Reading a nanobody interface on a bacterial NAD(P)-binding domain

The surface this nanobody covers is mostly helical, with hydrophobic side chains lying among charged and polar ones. It belongs to a bacterial NAD(P)-binding domain-containing protein. Every structure and outcome here comes from computational prediction, and none has been confirmed by experiment.

Target sequence: MKIVIIGGTGLIGSNVTNKLRQLGHTVIAGSPSTGINALTGEGLSDALENADVVVDLSNSPSFEDGPAIQFFQTVGRNILSAERNAGVKHHVILSIVGTHLMEGMGYMRAKKIQEDLVKSSGLPYTIVRSTLFFWKF

Starting nanobody sequence: QVQLQESGGGLVQAGGSLRLSCAVSGISVSTAIMYWYRQAPGKQRELVAIISTSGFTMYADSAKGRFTISRDNTKNTVYLQMDNLKPEDTAVYYCNALHDLEDYWGQGTQVTVSS

Folding the sequences together gives this model.
């Protein structure tokens, strides 16, 4: 399969990229350093051409409520729109386990609202949830 | 033919309150992500509040504790309750809906807060 990983050059993304390549997939590791900027939309439509799956591992540079929600909504809308235009078959996001128990944390709320954006997109999706420690790194 | 119509703006004294309404037709507010944005003269449009399809809400730091977004599914309407208004809240307020990855915008309603 052709898999595009947004945030694919970071710590988590590079490990996921390597493992998927070892399984025989064609993997594009997307980041601003590779010419793919999900916040601006630059490079998205070219990268997603003939992609089967997109994995969104992007993370907000800020943990403050306003900036975090704006980041995840902007990035998510750009990626999902590019996926629809390219005919991408499946969208995967990395989210956080136990966000229901920690709803007082603004970042966790931003992740929950990101999950709702993906769920409401009309695209097939998978939400992978991990611990807060794993997600921050 | 999705339409969003804001109302409830106006002139109010600092410390006062306003309730903005966004009447929606053509889609259900329960299946859309609903946003309030604002734009002051000479500034970029900024996010004020969001309510997700599951009913989760978040606010910009400038609005937190003073503004409340809500929706009434039976009236297909989204509200922004604005309390303890300040002169820096003066802006055109816009309702925005994201449904099936399509953006819909209202025309905006002016809020003016005098000191």
């Amino acid at each position: 399969m052709k898999i595009v990983i947004i945030g694919g050059t970071g710590l988590i993304g590079s490990n996921v990229t390597n493992k998927l390549r070892q399984l025989g997939h064609t993997v594009i590791a997307g980041s601003p350093s590779t010419g793919i900027n999900a916040l601006t939309g630059e490079g998205l439509s070219d990268a997603l051409e003939n992609a089967d799956v997109v994995v969104d591992l992007s993370n907000s540079p800020s943990f403050e409520d306003g900036p975090a929600i704006q980041f995840f909504q902007t990035v998510g809308r750009n990626i999902l729109s590019a996926e629809r235009n390219a005919g991408v078959k499946h969208h995967v996001i990395l989210s956080i386990v136990g966000t229901h128990l920690m709803e007082g944390m603004g970042y966790m709320r931003a992740k929950k609202i990101q999950e709702d954006l993906v769920k409401s997109s009309g695209l097939p999706y998978t939400i992978v949830r991990s611990t807060l420690f794993f997600w921050k790194f | 033919q999705v339409q969003l119509q804001e109302s409830g703006g106006g002139l109010v004294q600092a410390g006062g309150s306003l309730r903005l309404s966004c009447a929606v037709s053509g889609i259900s507010v329960s299946t859309a992500i609903m946003y309030w944005y604002r734009q002051a003269p000479g500034k970029q449009r900024e996010l004020v509040a969001i309510i997700s399809t599951s009913g989760f809400t978040m606010y910009a730091d400038s609005a937190k504790g003073r503004f409340t977004i809500s929706r009434d599914n039976t009236k297909n309407t989204v509200y922004l309750q604005m309390d303890n208004l300040k002169p820096e809240d003066t802006a055109v307020y816009y309702c925005n809906a994201l449904h099936d990855l399509e953006d819909y915008w209202g025309q905006g309603t002016q809020v003016t807060v005098s000191s």

Residues are numbered sequentially along each chain, not by an antibody scheme. In the starting design, the binder's CDR2 loop lies across target Ile69, Arg109, Ile113 and Asp116. CDR1 reaches target Gln73, Arg77 and Leu117, while CDR3 meets target Arg77, Leu80, Arg84 and Ser121. Each variant is made from the running best and compared with it, beginning with the starting design.

S52N changes a CDR2 serine that packs against target Ile113 and Asp116 and hydrogen-bonds to the aspartate. With this variant, binding is expected to decrease relative to the running best. No reliable bound arrangement emerges, so there are no new contacts to inspect. Asparagine can also donate a hydrogen bond, but it may be too large for the space serine occupies.

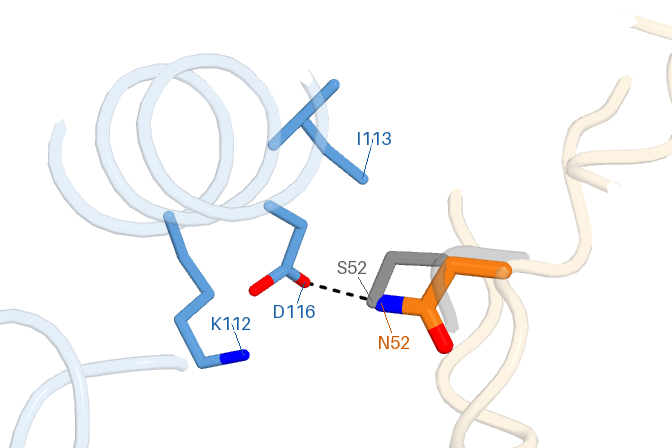
S52N beside target Lys112, Ile113 and Asp116, with the old side chain in gray, the new one in orange and target residues in blue. Dashes in these pictures mark polar contacts in a single prediction; the text counts only contacts that most of the models share.

L101M replaces a CDR3 leucine resting against target Leu80, Arg84 and Ser121. The predicted affinity holds about steady. Methionine keeps those neighbors and also reaches target Arg77 and Ser81. A flexible hydrophobic chain seems to serve about as well as a branched one, and the wider reach brings no clear benefit. Leucine stays.

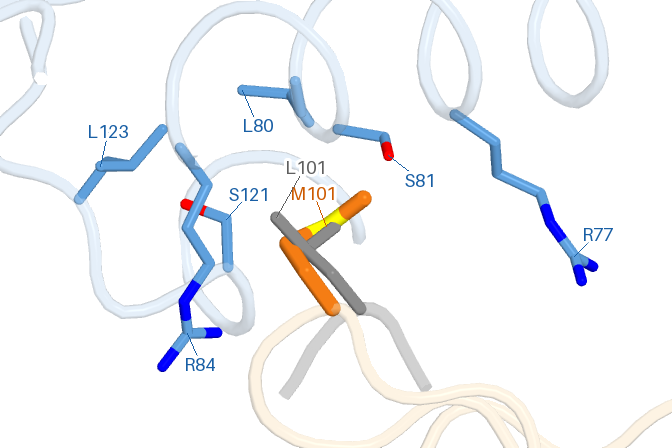
L101M among target Arg77, Leu80, Ser81, Arg84 and Ser121.

Consider D100V, also in CDR3, where the aspartate hydrogen-bonds to target Arg84 through its backbone. Relative to the running best, the computed affinity is raised. Valine keeps the same bond, so the contacts do not explain the gain. One possibility is that an uncharged side chain is cheaper to shield from water at the interface. D100V is carried forward.

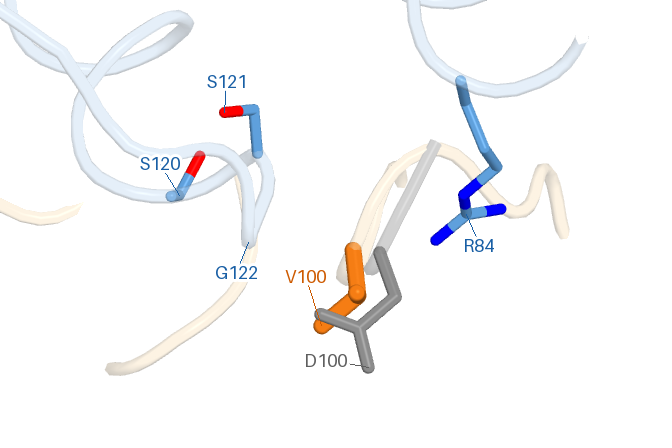
D100V near target Arg84, Ser120, Ser121 and Gly122.

S52P alters the CDR2 serine that touches target Ile113 and hydrogen-bonds to target Asp116. If the binder takes on this substitution, its engagement with the target is predicted to be impaired. Proline still touches both residues but cannot donate a hydrogen bond, and the backbone of binder Ser54 also loses its bond to Asp116. Binder Met58 gives up some packing, and new contacts from binder Asn96 and Leu101 apparently fail to compensate. Proline may reshape the loop as well as removing a hydroxyl.

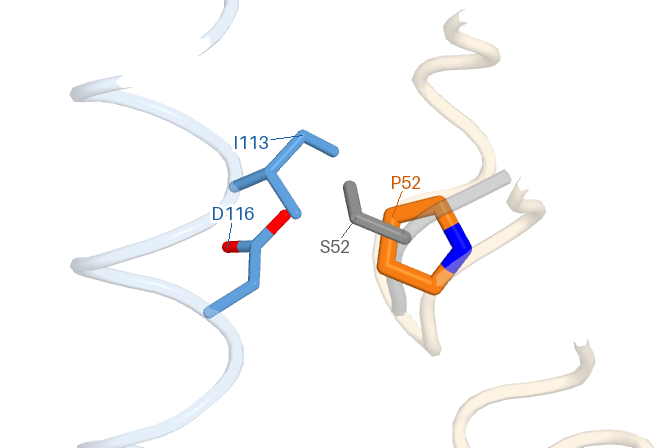
S52P next to target Ile113 and Asp116.

F56V+M58F changes two CDR2 residues together. Binder Phe56 lies against target Arg109, Lys112 and Ile113, while binder Met58 spreads over target Asp65, Ile69, Gly106, Arg109, Ala110 and Ile113. As I read the prediction, the pair is a gain for binding. Val56 keeps the old ring's partners, and Phe58 settles on target Asp65, Gly66 and Ile69. Binder Tyr35 and Ile50 lose some packing, so more extensive contact is not the explanation. A flat ring may fit well over the glycine, which has no side chain, but neither substitution can be credited alone. Both join the running best.

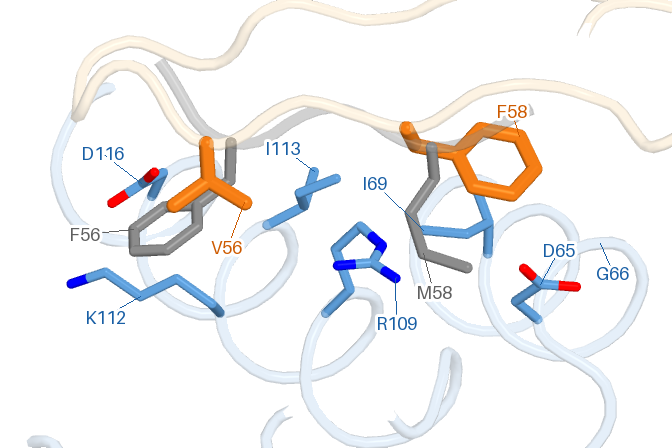
F56V+M58F with target Asp65, Gly66, Ile69, Arg109, Lys112 and Ile113.

T31N changes a CDR1 threonine that only grazes target Ser120. Binding is expected to stay about level with the running best. Asparagine is just as peripheral, which probably explains the indifference. A backbone-to-backbone hydrogen bond appears between binder Val100 and target Ser120 without an evident benefit, and Thr31 is kept.

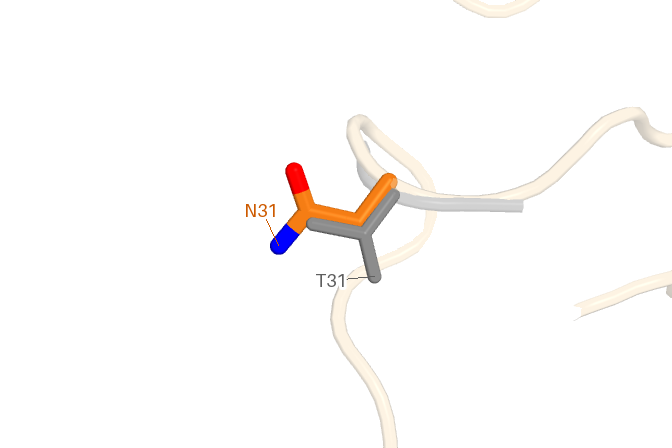
T31N, with no target residue close enough to be drawn.

T53K replaces a CDR2 threonine in marginal contact with target Asp116 and Ser120. For this variant, the modelled affinity declines. Lysine packs against Asp116 but forms no salt bridge with it, although the bond between binder Val100 and target Ser120 appears again. The new charge may be poorly accommodated so close to target Lys119. An opposite charge nearby does not guarantee a useful pairing.

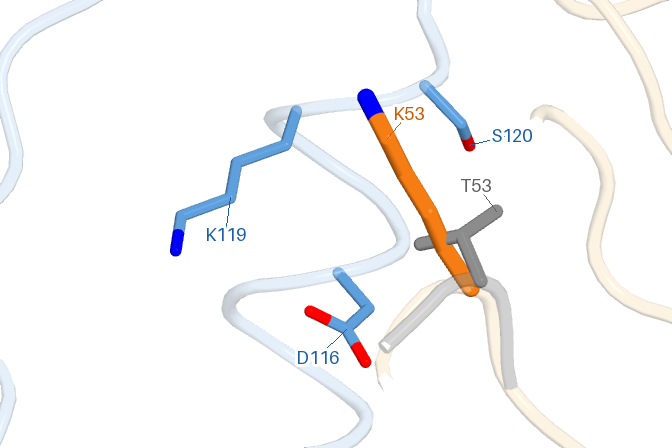
T53K near target Asp116, Lys119 and Ser120.

Consider S52Y, at the binder serine that both touches and hydrogen-bonds to target Asp116. The predicted affinity is lowered sharply, and the complex cannot be placed with confidence. Tyrosine has a hydroxyl too, but carries it at the far end of a large ring. That bulk probably prevents CDR2 from sitting close to the helix.

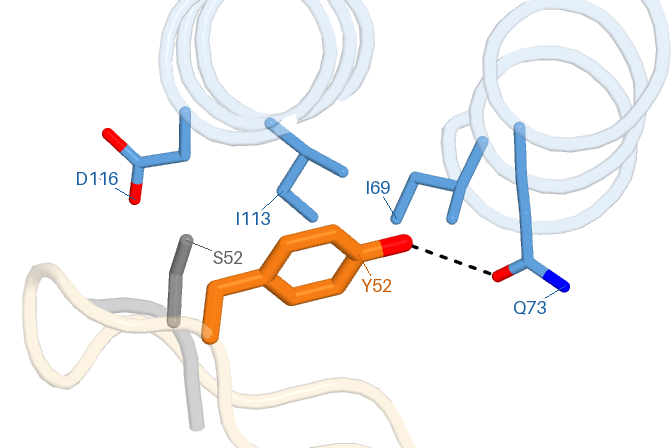
S52Y with target Ile69, Gln73, Ile113 and Asp116.

Y35N replaces a CDR1 tyrosine that hydrogen-bonds to target Gln73 and Arg77. With this substitution, the binder's engagement is expected to be impaired. Asparagine makes no consistent contact with the target, and the bond from binder Val100 to target Ser120, seen here too, does not offset the loss. The side chain is still polar but probably too short to span the gap.

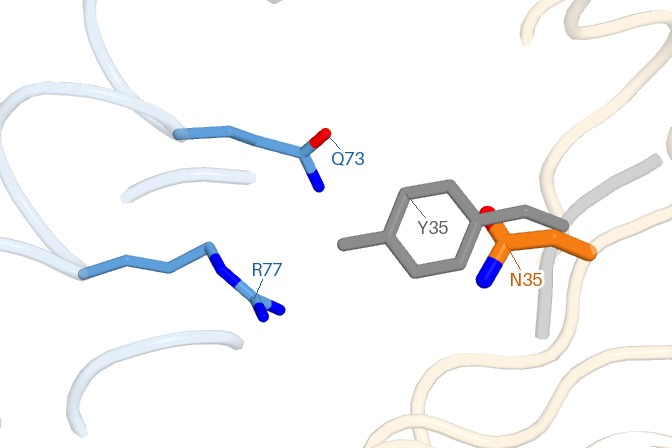
Y35N facing target Gln73 and Arg77.

L101Y puts an aromatic ring in place of the CDR3 leucine that contacts target Leu80, Arg84 and Ser121. I read the computed result as a large loss for binding. No dependable bound structure is obtained. Since methionine is tolerated here, the site seems to accept a pliable aliphatic chain but not a broad, rigid ring with a polar tip.

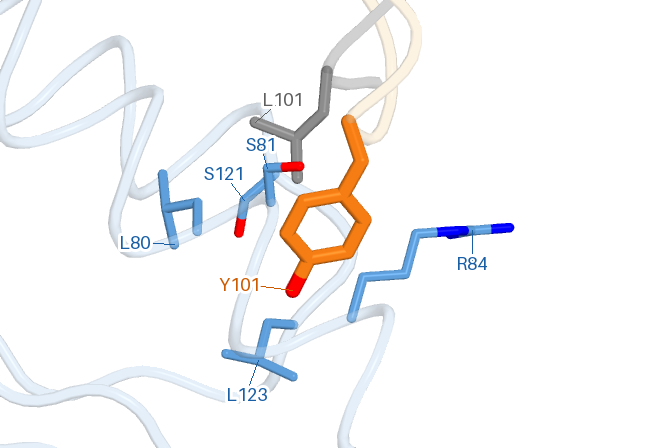
L101Y among target Leu80, Ser81, Arg84, Ser121 and Leu123.

T53L changes the binder threonine that brushes target Asp116 and Ser120. Binding is expected to increase relative to the running best. Leucine packs against both residues, plausibly covering this part of the helix without the charge that lysine brings. The bond between binder Val100 and target Ser120 also forms, but it accompanies neutral and unfavorable variants too, so the new packing is the likelier cause. T53L is carried forward.

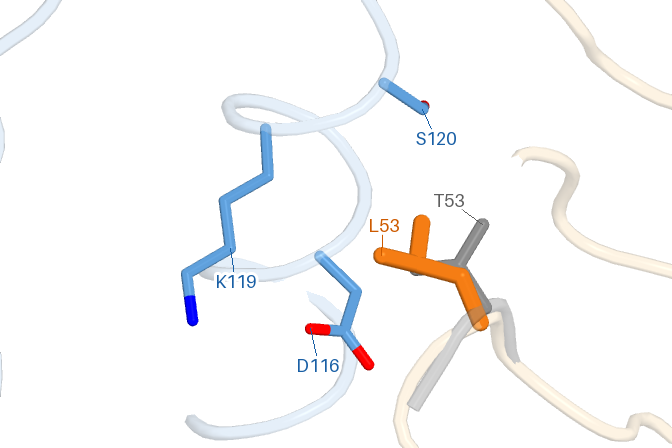
T53L beside target Asp116, Lys119 and Ser120.

S52P now comes next to binder Leu53, where Ser52 still touches and hydrogen-bonds to target Asp116. The predicted affinity declines steeply. Proline keeps the packing but loses the hydrogen bond, and binder Val56 no longer contacts target Ile113. The substitutions adopted in CDR2 do not appear to have made the serine dispensable.

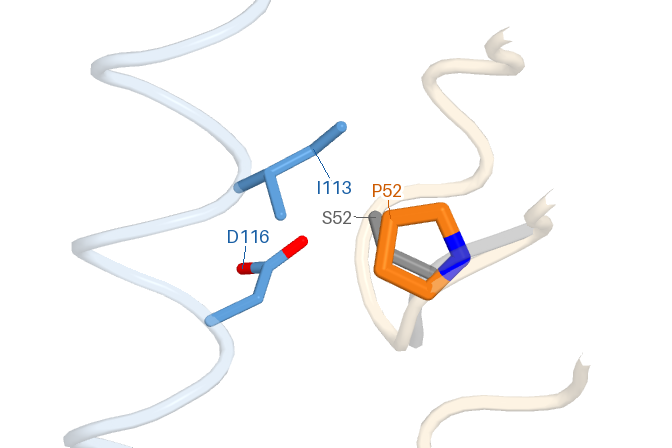
S52P alongside target Ile113 and Asp116.

Consider I33N+S52P. Binder Ile33, in CDR1, packs against target Asp116 and Leu117, and binder Ser52 hydrogen-bonds to Asp116. The computed affinity is greatly lowered. Asn33 bonds to the backbone of target Asp116 and to target Ser120, while Pro52 only packs against the aspartate. Binder Ile50 gains contact with target Ile113, but binder Val56 loses both that residue and target Arg109, and binder Asp61 approaches the like charge of target Asp65. S52P alone causes a large predicted drop, so this pair says little about the asparagine.

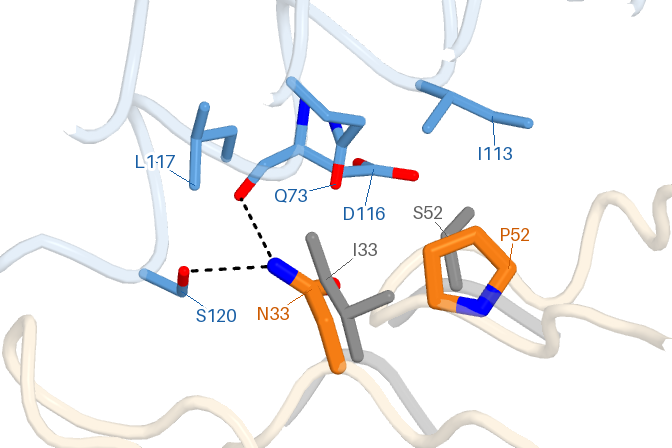
I33N+S52P with target Ile113, Asp116, Leu117 and Ser120.

I33N by itself replaces the binder isoleucine lying on target Asp116 and Leu117, leaving Ser52 in place. Engagement with the target is predicted to be impaired. Asparagine touches Asp116 and again bonds to its backbone and to target Ser120, but it loses Leu117, which binder Leu98 now contacts. Polar groups must shed water to form such bonds, so the exchange may not repay the lost hydrophobic contact.

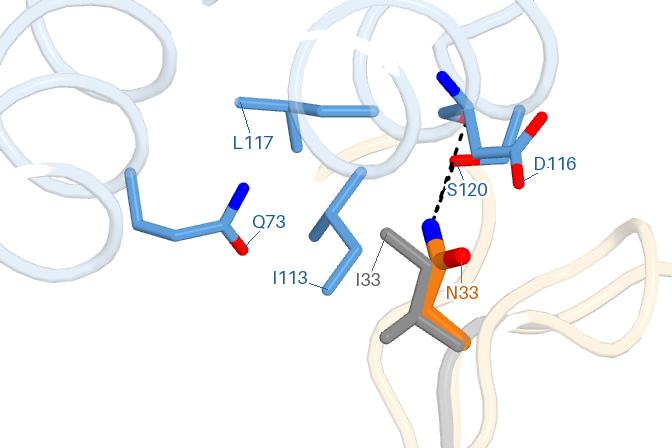
I33N near target Asp116, Leu117 and Ser120.

I50M changes a CDR2 isoleucine that by now makes only slight contact with target Ile69. To my eye, the prediction shows a loss for binding. Methionine reaches target Ile113, which looks like a reasonable hydrophobic pairing, so the contacts do not account for the result. The branched isoleucine may help support neighboring binder side chains.

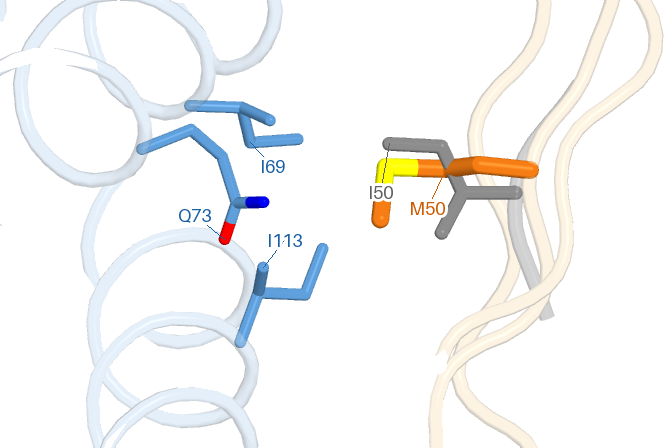
I50M with target Ile69, Gln73 and Ile113.

I50L+S52I alters both the binder isoleucine that skims target Ile69 and the binder serine bonded to target Asp116. Binding is expected to decrease greatly relative to the running best. No trustworthy arrangement of the complex is found. Isoleucine at position 52 adds bulk and removes the hydroxyl, which fits the other results there, but the effect of Leu50 cannot be separated out.

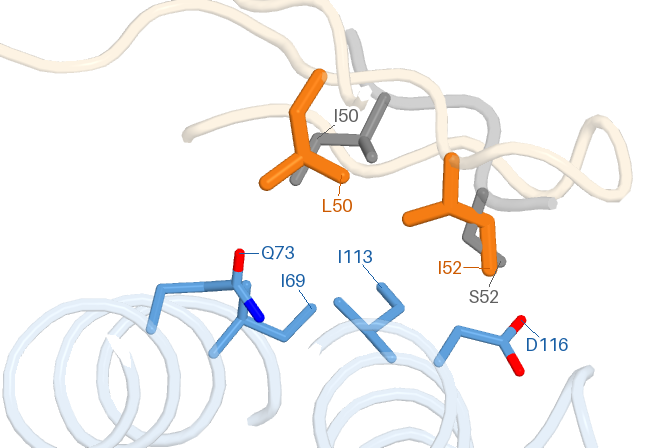
I50L+S52I among target Ile69, Gln73, Ile113 and Asp116.

F58M+V100D restores two starting residues. Binder Phe58 covers target Asp65, Gly66 and Ile69, and the backbone of binder Val100 bonds to target Arg84 and Ser120. For this variant, the modelled affinity declines. Met58 retains only Ile69. Asp100 keeps the backbone bonds, but binder Glu102 loses its salt bridge to target Arg84. Reduced packing and disturbed charge pairing could each contribute, and the running best keeps Phe58 and Val100.

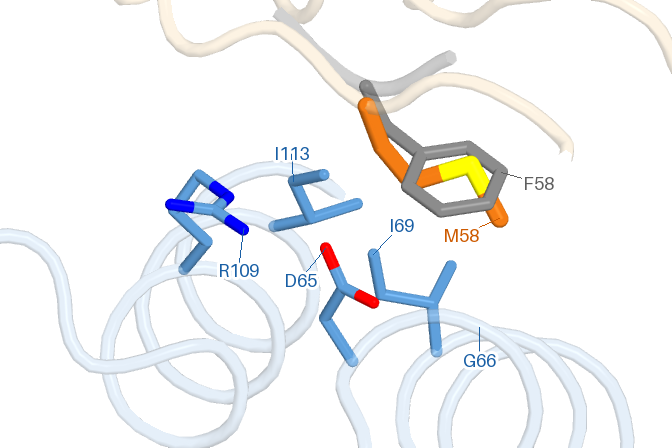
The F58M substitution with target Asp65, Gly66, Ile69, Arg109 and Ile113.

Consider L53S, at the binder leucine that packs against target Asp116 and Ser120. The predicted affinity is lowered. Serine makes only a glancing contact with Asp116. Together with the threonine and lysine results, this suggests that the position benefits from an uncharged side chain large enough to cover both target residues.

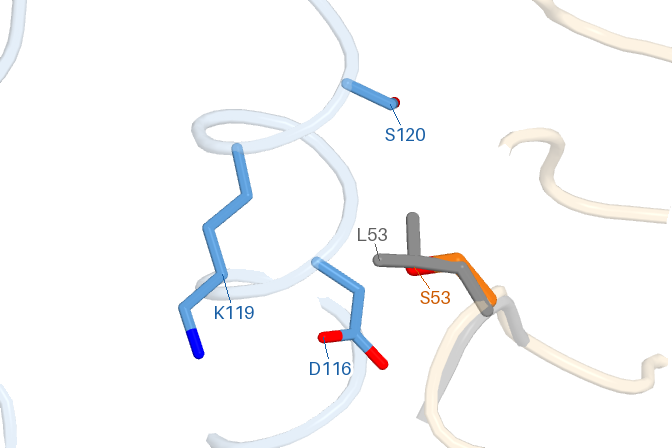
L53S near target Asp116, Lys119 and Ser120.

The best design overall carries T53L+F56V+M58F+D100V. Its interface is modelled with confidence, and it is predicted to bind far better than the starting nanobody.

Final nanobody sequence: QVQLQESGGGLVQAGGSLRLSCAVSGISVSTAIMYWYRQAPGKQRELVAIISLSGVTFYADSAKGRFTISRDNTKNTVYLQMDNLKPEDTAVYYCNALHVLEDYWGQGTQVTVSS

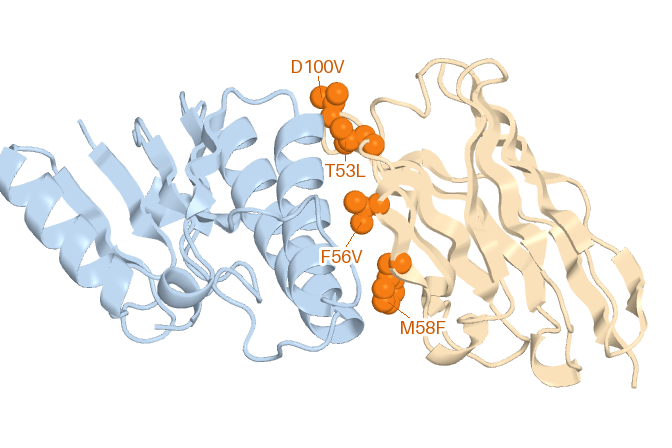
The whole final complex, with the target in pale blue, the binder in pale orange and the side chains that differ from the start as orange spheres.

For this target, the predictions favor a close CDR2 fit around target Asp116. Binder Ser52 and Ser54 supply hydrogen bonds to it, while the hydrophobic Ile33 and Leu53 pack around it and extend to target Leu117 and Ser120, respectively. Further along, binder Val56 and Phe58 are favored as a pair, with the valine against target Arg109, Lys112 and Ile113 and the ring over target Asp65, Gly66 and Ile69. Binder position 35 appears to need tyrosine's reach to target Gln73, and position 50 does best with isoleucine among the residues tried.

In CDR3, the predictions favor valine over aspartate at position 100, and leucine or methionine at 101 against target Leu80. The best design also has salt bridges from binder Lys64, Glu102 and Asp103 to target Asp65, Arg84 and Arg77, respectively, though these binder positions are never varied. The predictions argue most strongly against proline or bulk at binder position 52 and tyrosine at 101. They also disfavor lysine or a small polar residue at 53, and asparagine at 33 or 35.